# Designing a minibinder against lumazine synthase

The target was bacterial 6,7-dimethyl-8-ribityllumazine synthase.

Target sequence: MQPTAINSKSHANERIAFIQASWHKDIVDQSRKGFLAEITRLGYSENDIDLFEVGGAFEIPLHAKLLANTGRYAGIVAAGLVVDGGIYRHEFVAQSVISGLMQVQLETQVPVFSVVLTPHHFHAGEEHHKFFFEHFVHKGEEAARTCADTLAKVRQLHHLAAPQKAAG

Starting binder sequence: MRKIRNEADAEAVLDEMYAMLDEKGVDYSPDFESTNPSVVDLALQAIDALYDNGIIDEEEVAKYLAAFSEYLENR

Predicted starting complex, target first:
């Protein structure tokens, strides 16, 4: 089921942070490309999107928390590709990053949209690269749709929480 | 390898992979790693599970990835 389309004129002043890891940059960049194309089609301006690049996926949760705590962002997108080859075991790093992103959004109440993929088997071969290169575009587009839909729903929840003004 | 021309084909291939895992008695469920996983996301995780459990080899992994790449190109 497709999320409800959101008119851009209904989300003025909402800024979005896009955080991406530098490992496998050529692949991860495709998610940013897909996100920007789709979020602007949904009515955001590219000027509403602030881009941040970090060294690796392990650094994303701290950056997300710091950005959320600024109060400037209505939502945060986190993009990365976590593969075996670091100091830590792949599954340990992957679990730490994903859990950290969930914790950030619950603690700060700023939604975090994960485009952090954690494949068990990634080779520098042509088939793997082609697949992830193409797949990350679609992941970015889906994150944009989810982001727009979630921000609209969060606005509605904030309106429900707002005190009813006394009519005098 | 079945040609994947549309989402229904992709879902059918995914169901075949789930059946292969079930037949081997693997207690499998996808990991939560991204927002709103697509059929391709689920397929990637199923491929990993099939390989990790020795059900398919690296050549078969490459065939699955190529098939899903063609699907992604034509969406």
């Amino acid at each position: 089921m497709q999320p409800t389309a959101i008119n851009s004129k209904s989300h003025a002043n909402e800024r979005i942070a896009f955080i991406q890891a530098s490992w496998h940059k050529d692949i991860v960049d495709q998610s940013r490309k897909g996100f920007l194309a789709e979020i602007t089609r949904l009515g955001y301006s590219e000027n509403d999107i602030d881009l941040f690049e970090v060294g690796g996926a392990f650094e994303i949760p701290l950056h997300a928390k710091l950005l959320a705590n600024t109060g400037r962002y209505a939502g945060i997108v986190a993009a990365g590709l976590v593969v075996d080859g670091g100091i830590y075991r792949h599954e340990f790093v992957a679990q730490s990053v994903i859990s950290g992103l969930m914790q950030v959004q619950l603690e700060t109440q700023v939604p975090v949209f994960s485009v952090v993929l954690t494949p068990h088997h990634f080779h520098a071969g042509e088939e793997h690269h082609k697949f992830f290169f193409e797949h990350f575009v679609h992941k970015g587009e889906e994150a944009a749709r989810t982001c727009a839909d979630t921000l609209a729903k969060v606005r509605q929840l904030h309106h429900l929480a707002a005190p009813q003004k006394a009519a005098g | 390898m079945r040609k994947i021309r549309n989402e229904a084909d992709a879902e059918a291939v995914l169901d075949e992979m789930y059946a292969m895992l079930d037949e081997k008695g693997v207690d499998y469920s996808p990991d939560f790693e991204s927002t709103n996983p697509s059929v391709v996301d689920l397929a990637l995780q199923a491929i990993d599970a099939l390989y990790d459990n020795g059900i398919i080899d690296e050549e078969e992994v490459a065939k699955y990835l190529a098939a899903f790449s063609e699907y992604l190109e034509n969406r």

All structures and binding outcomes described here were computed, and none was measured.

1. The variant with threonine in place of Asn36 and tyrosine in place of Leu44 was predicted to bind much more strongly than the starting binder. On helix 2, tyrosine kept leucine's packing against target Phe131 and Phe132 and extended it to Leu117 and Pro119. In the binder's loop, threonine replaced a glancing contact with hydrogen bonds to target Lys139 and Thr146. Either swap could have supplied the gain, and the variant became the working design.

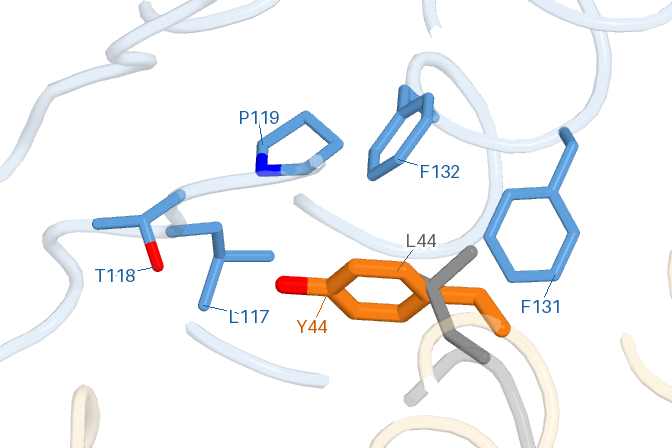
Tyrosine (orange) in place of binder Leu44 (gray), with target Leu117, Pro119, Phe131 and Phe132 (blue). Here and below, any dashes link polar atoms that lie close in one sampled model; the text counts only contacts that most of the models share.

2. With tryptophan in place of Ser34 and methionine in place of Tyr44, the binder was expected to bind far less tightly. The loop tryptophan gave up a hydrogen bond to target Lys139 to lie against a largely hydrophobic patch including Leu101, Met102 and Phe113. Methionine no longer reached target Leu117 or Pro119, and binder Glu33 lost its backbone bond to target Ser114. The new packing apparently could not repay these losses.

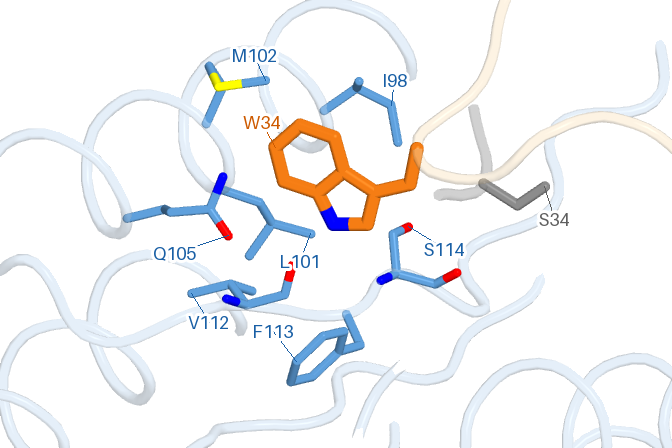
Tryptophan in place of binder Ser34, with target Leu101, Met102, Val112, Phe113 and Ser114.

3. For the binder carrying tryptophan in place of Val40 and serine in place of Arg75, predicted association was strongly disfavored relative to the working design. Tryptophan, on helix 2, added target His138 to valine's contacts with Phe131 and His135. The terminal serine, however, lost arginine's hydrogen bond and packing with that same His138. Either this loss or the added bulk may have been responsible.

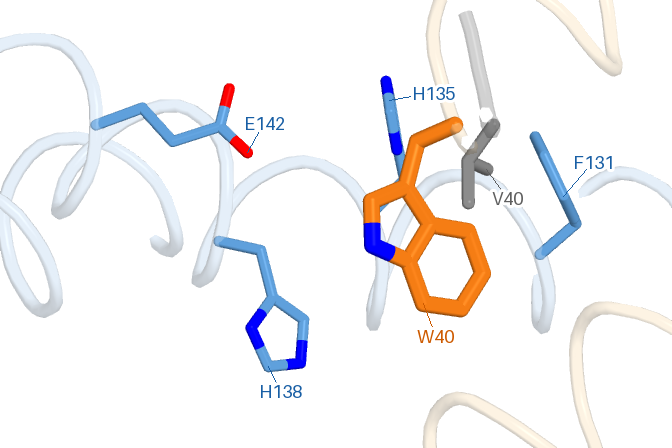
Tryptophan in place of binder Val40, with target Phe131, His135 and His138.

4. Histidine in place of Thr35 and glutamate in place of Asp41 gave what was predicted to be a far worse binder. The loop threonine had packed against target Phe113 and bonded to the backbone of Ser114, whereas histidine made no lasting contact. On helix 2, glutamate kept the salt bridge to target Lys139 but lost the hydrogen bond to His135, suggesting that reach mattered as well as charge.

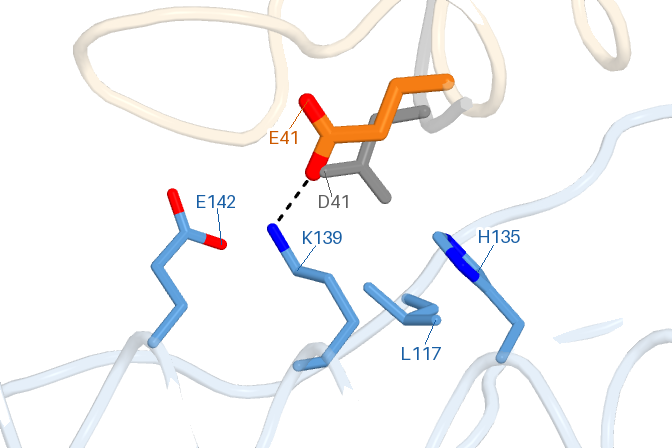
Glutamate in place of binder Asp41, with target His135, Lys139 and Glu142.

5. Modelled with the target, the variant with tryptophan in place of Glu33, isoleucine in place of Tyr44 and asparagine in place of Asp52 seemed a much weaker binder. The loop tryptophan touched target Ile98 but forfeited hydrogen bonds to Ser114 and Thr118. Isoleucine traded target Leu117 and Pro119 for His135, while asparagine, on helix 2, only rested against target His120, where aspartate had hydrogen-bonded. Each swap thus removed a plausible anchor.

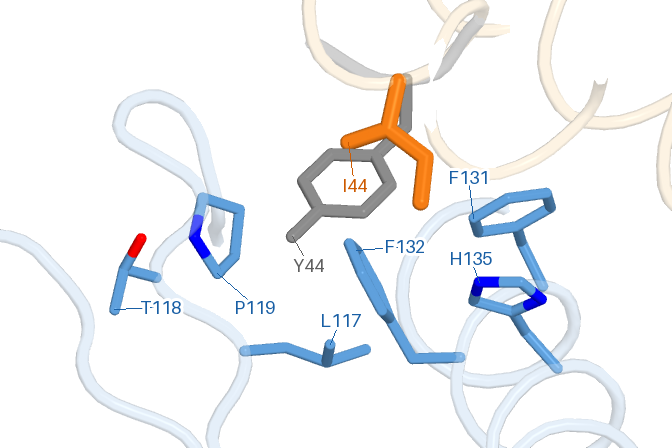
Isoleucine in place of binder Tyr44, with target Leu117, Pro119, Phe131, Phe132 and His135.

6. All told, the variant with tyrosine in place of Ser34, asparagine in place of Asp52 and tyrosine in place of Ala62 was predicted to bind far more weakly. The serine and aspartate had hydrogen-bonded to target Lys139 and His120, respectively, and the alanine, on helix 3, had touched target Glu127. The variant could not be placed reliably on the target, so no new contacts could explain the result.

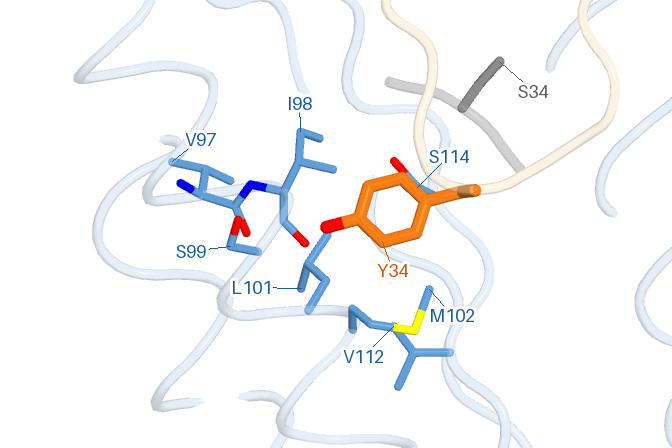
Tyrosine in place of binder Ser34, overlaid on the working design's pose, with target Ile98, Leu101, Met102 and Ser114.

7. With histidine in place of Asp48 and tryptophan in place of Glu73, binding was expected to be much looser. On helix 2, the aspartate had bonded to the backbone of target His120; on helix 3, the glutamate had formed a salt bridge with target Lys130. Removing these carboxylates may have been costly, but the modelled complex was too uncertain to show what their replacements did.

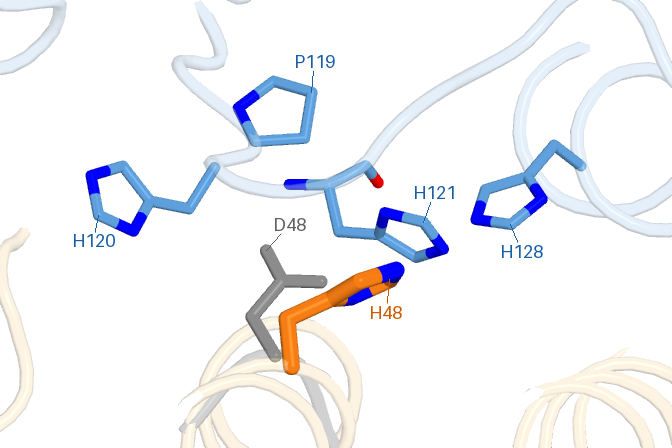
Histidine in place of binder Asp48, overlaid on the working design's pose, with target Pro119, His120, His121 and His128.

8. For the binder carrying arginine in place of Glu58 and phenylalanine in place of Leu72, computed association was heavily disfavored. Both swaps lay on helix 3. Arginine gained a contact with target His123, and phenylalanine kept leucine's packing partners but lost its backbone hydrogen bond to target His138. Binder Ser69 also parted from target Lys130. These modest changes did not fully explain so large a decline.

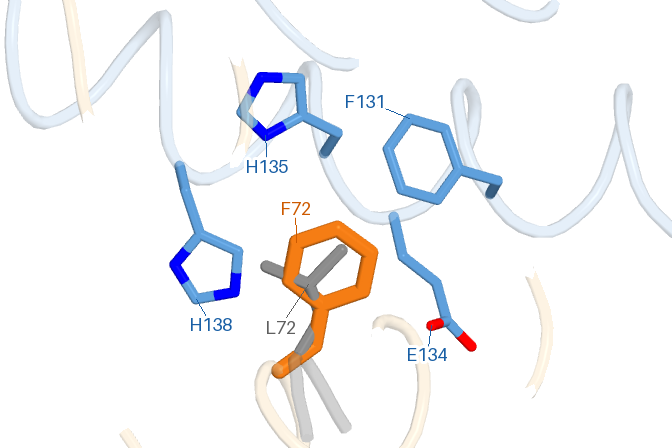
Phenylalanine in place of binder Leu72, with target Phe131, Glu134, His135 and His138.

9. Tyrosine in place of Glu33, glycine in place of Thr35 and phenylalanine in place of Thr36 made a far worse binder, by prediction. The original loop residues had hydrogen-bonded to target Ser114, Thr118, Lys139 and Thr146. Tyrosine and glycine held no stable contact, and phenylalanine only grazed target Glu142. The loop had probably lost the polar network that fastened it down.

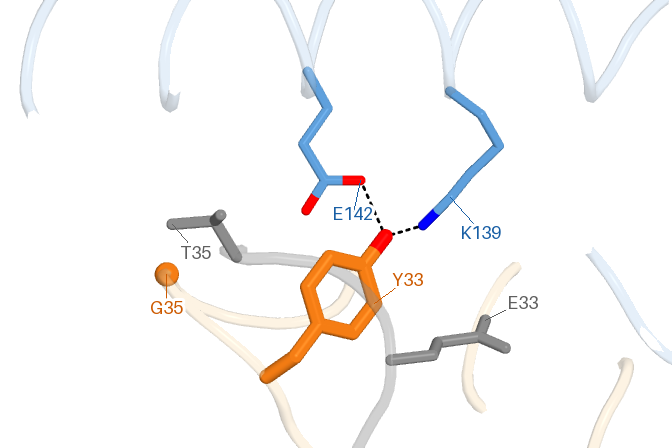
Tyrosine in place of binder Glu33 and glycine in place of Thr35, with the earlier binder overlaid on the new pose beside target Lys139 and Glu142.

10. The variant with asparagine in place of Ser38, histidine in place of Asp41 and tryptophan in place of Glu73 appeared much weaker in the modelled complex. The loop asparagine gained a hydrogen bond to target Glu142, and tryptophan exchanged a salt bridge with target Lys130 for packing and a bond to its backbone. Histidine lost both the salt bridge to target Lys139 and the bond to His135, which may have outweighed the gains.

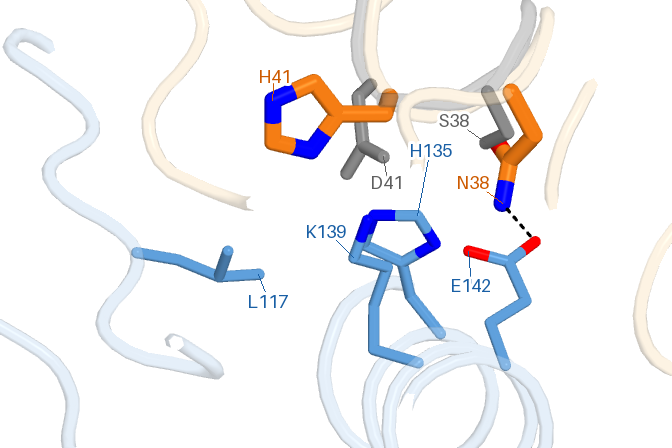
Histidine in place of binder Asp41 and asparagine in place of Ser38, with target His135, Lys139 and Glu142.

11. Overall, the variant with aspartate in place of Ala62 and threonine in place of Ser69 was predicted to bind more strongly. Aspartate touched target Glu127, as alanine had. Threonine, also on helix 3, kept the contact with target Lys130 and added Phe131, plausibly through its extra methyl group. Although binder Glu73 lost its salt bridge to target Lys130, both swaps entered the working design.

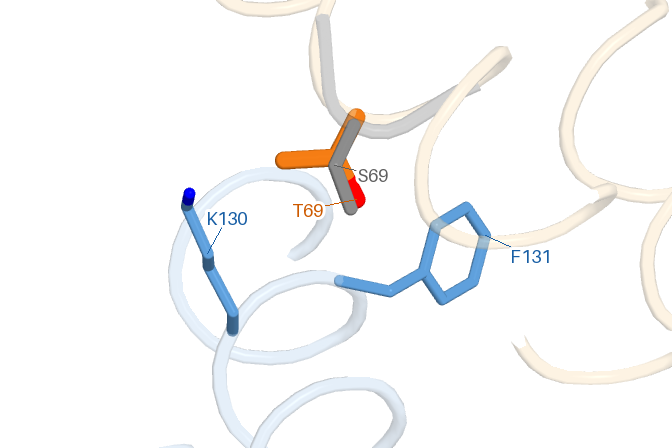
Threonine in place of binder Ser69, with target Lys130 and Phe131.

12. With isoleucine in place of Val40, tryptophan in place of Tyr44 and leucine in place of Thr69, the binder was expected to bind far less tightly than the updated working design. Isoleucine kept valine's partners, tryptophan exchanged target Leu117 for Thr118, and leucine added target Glu134. Binder Asp31 lost a hydrogen bond to target His120. The contacts gave no clear cause, though three enlarged side chains around target Phe131 may have crowded the site.

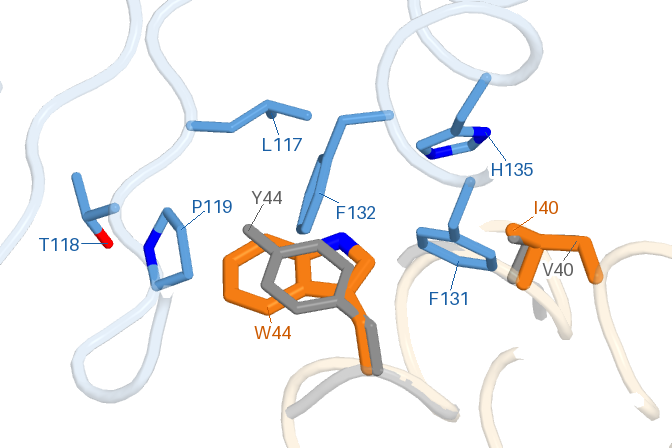
Tryptophan in place of binder Tyr44 and isoleucine in place of Val40, with target Thr118, Pro119, Phe131, Phe132 and His135.

13. For the binder carrying aspartate in place of Glu33, asparagine in place of Thr36 and valine in place of Leu72, predicted association was strongly disfavored. Neither new loop residue kept a steady hold on the target. Valine preserved the backbone bond to target His138 but no longer packed against it, Phe131 or His135. Aspartate and valine conserved the chemistry of their predecessors but were probably too short.

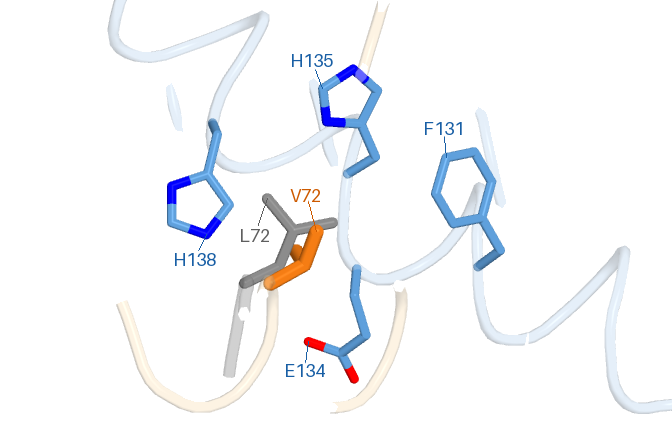
Valine in place of binder Leu72, with target Phe131, Glu134, His135 and His138.

14. Isoleucine in place of Phe32, leucine in place of Val40 and arginine in place of Tyr51 yielded a predicted worse binder. The loop phenylalanine had lain against target Ile98 and Met102, whereas isoleucine only brushed Ile98. On helix 2, leucine still met target Phe131 and His135, and arginine still met His121. Lost loop packing or a poorer fit along the helix could have contributed.

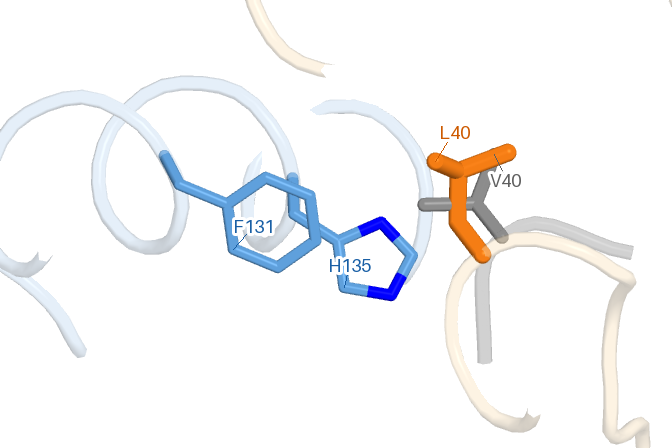
Leucine in place of binder Val40, with target Phe131 and His135.

15. Modelled in complex, the variant with histidine in place of Glu33, valine in place of Pro37 and alanine in place of Gln45 seemed a stronger binder. Histidine kept hydrogen bonds to target Ser114 and Thr118 while packing against Ala94 and Ile98. The loop valine, like proline, only skimmed target Lys139, and position 45 on helix 2 still made no stable contact. Binder Thr36 gained hydrogen bonds to target Lys139 and Glu142, while binder Phe32 lost its packing, which was apparently dispensable. All three swaps were kept, though none could be credited alone.

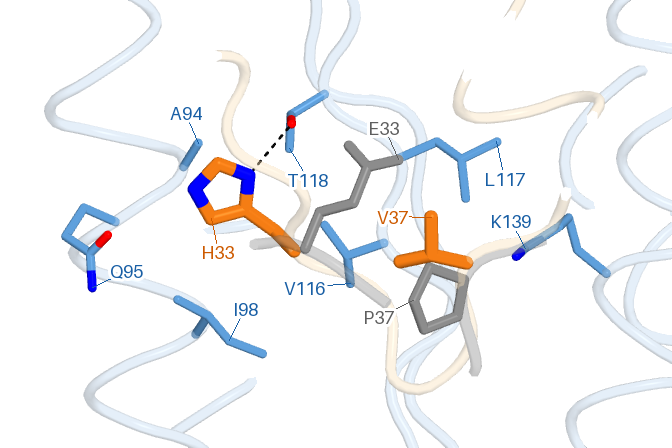
Histidine in place of binder Glu33 and valine in place of Pro37, with target Ala94, Ile98, Thr118 and Lys139.

The best design combined the swaps of variants 1, 11 and 15. Its interface was modelled with confidence, and it was predicted to bind far better than the starting binder.

Final binder sequence: MRKIRNEADAEAVLDEMYAMLDEKGVDYSPDFHSTTVSVVDLAYAAIDALYDNGIIDEEEVDKYLAAFTEYLENR

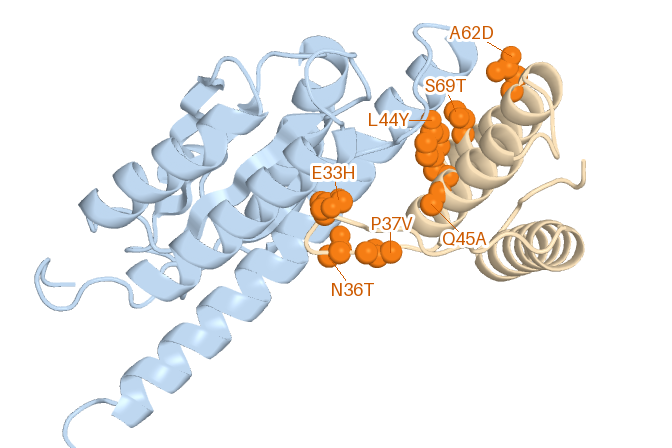
The final complex, with the target pale blue, the binder pale orange and side chains that differ from the start as orange spheres.

Because swaps always came in groups, the preferences of single positions remained inferences. In the binder's loop, the predictions favored hydrogen-bonding residues of suitable reach: histidine or glutamate at 33 for target Ser114 and Thr118, threonine at 35 for the backbone of Ser114, and threonine at 36 beside target Lys139. On helix 2, they favored aspartate at 41 for target His135 and Lys139, and at 48 for the backbone of His120 and His121.

Around target Phe131, the predictions favored a closely fitted, largely hydrophobic cluster of binder Val40, Tyr44, Leu65, Phe68, Thr69 and Leu72. Tyrosine offered both a ring for packing and, in the final design, hydrogen bonds to target His121 and His128. The changes to avoid, by the same predictions, were enlarging binder position 40, resizing 72, replacing Tyr44, and introducing bulky aromatic residues into the loop at the expense of its hydrogen bonds.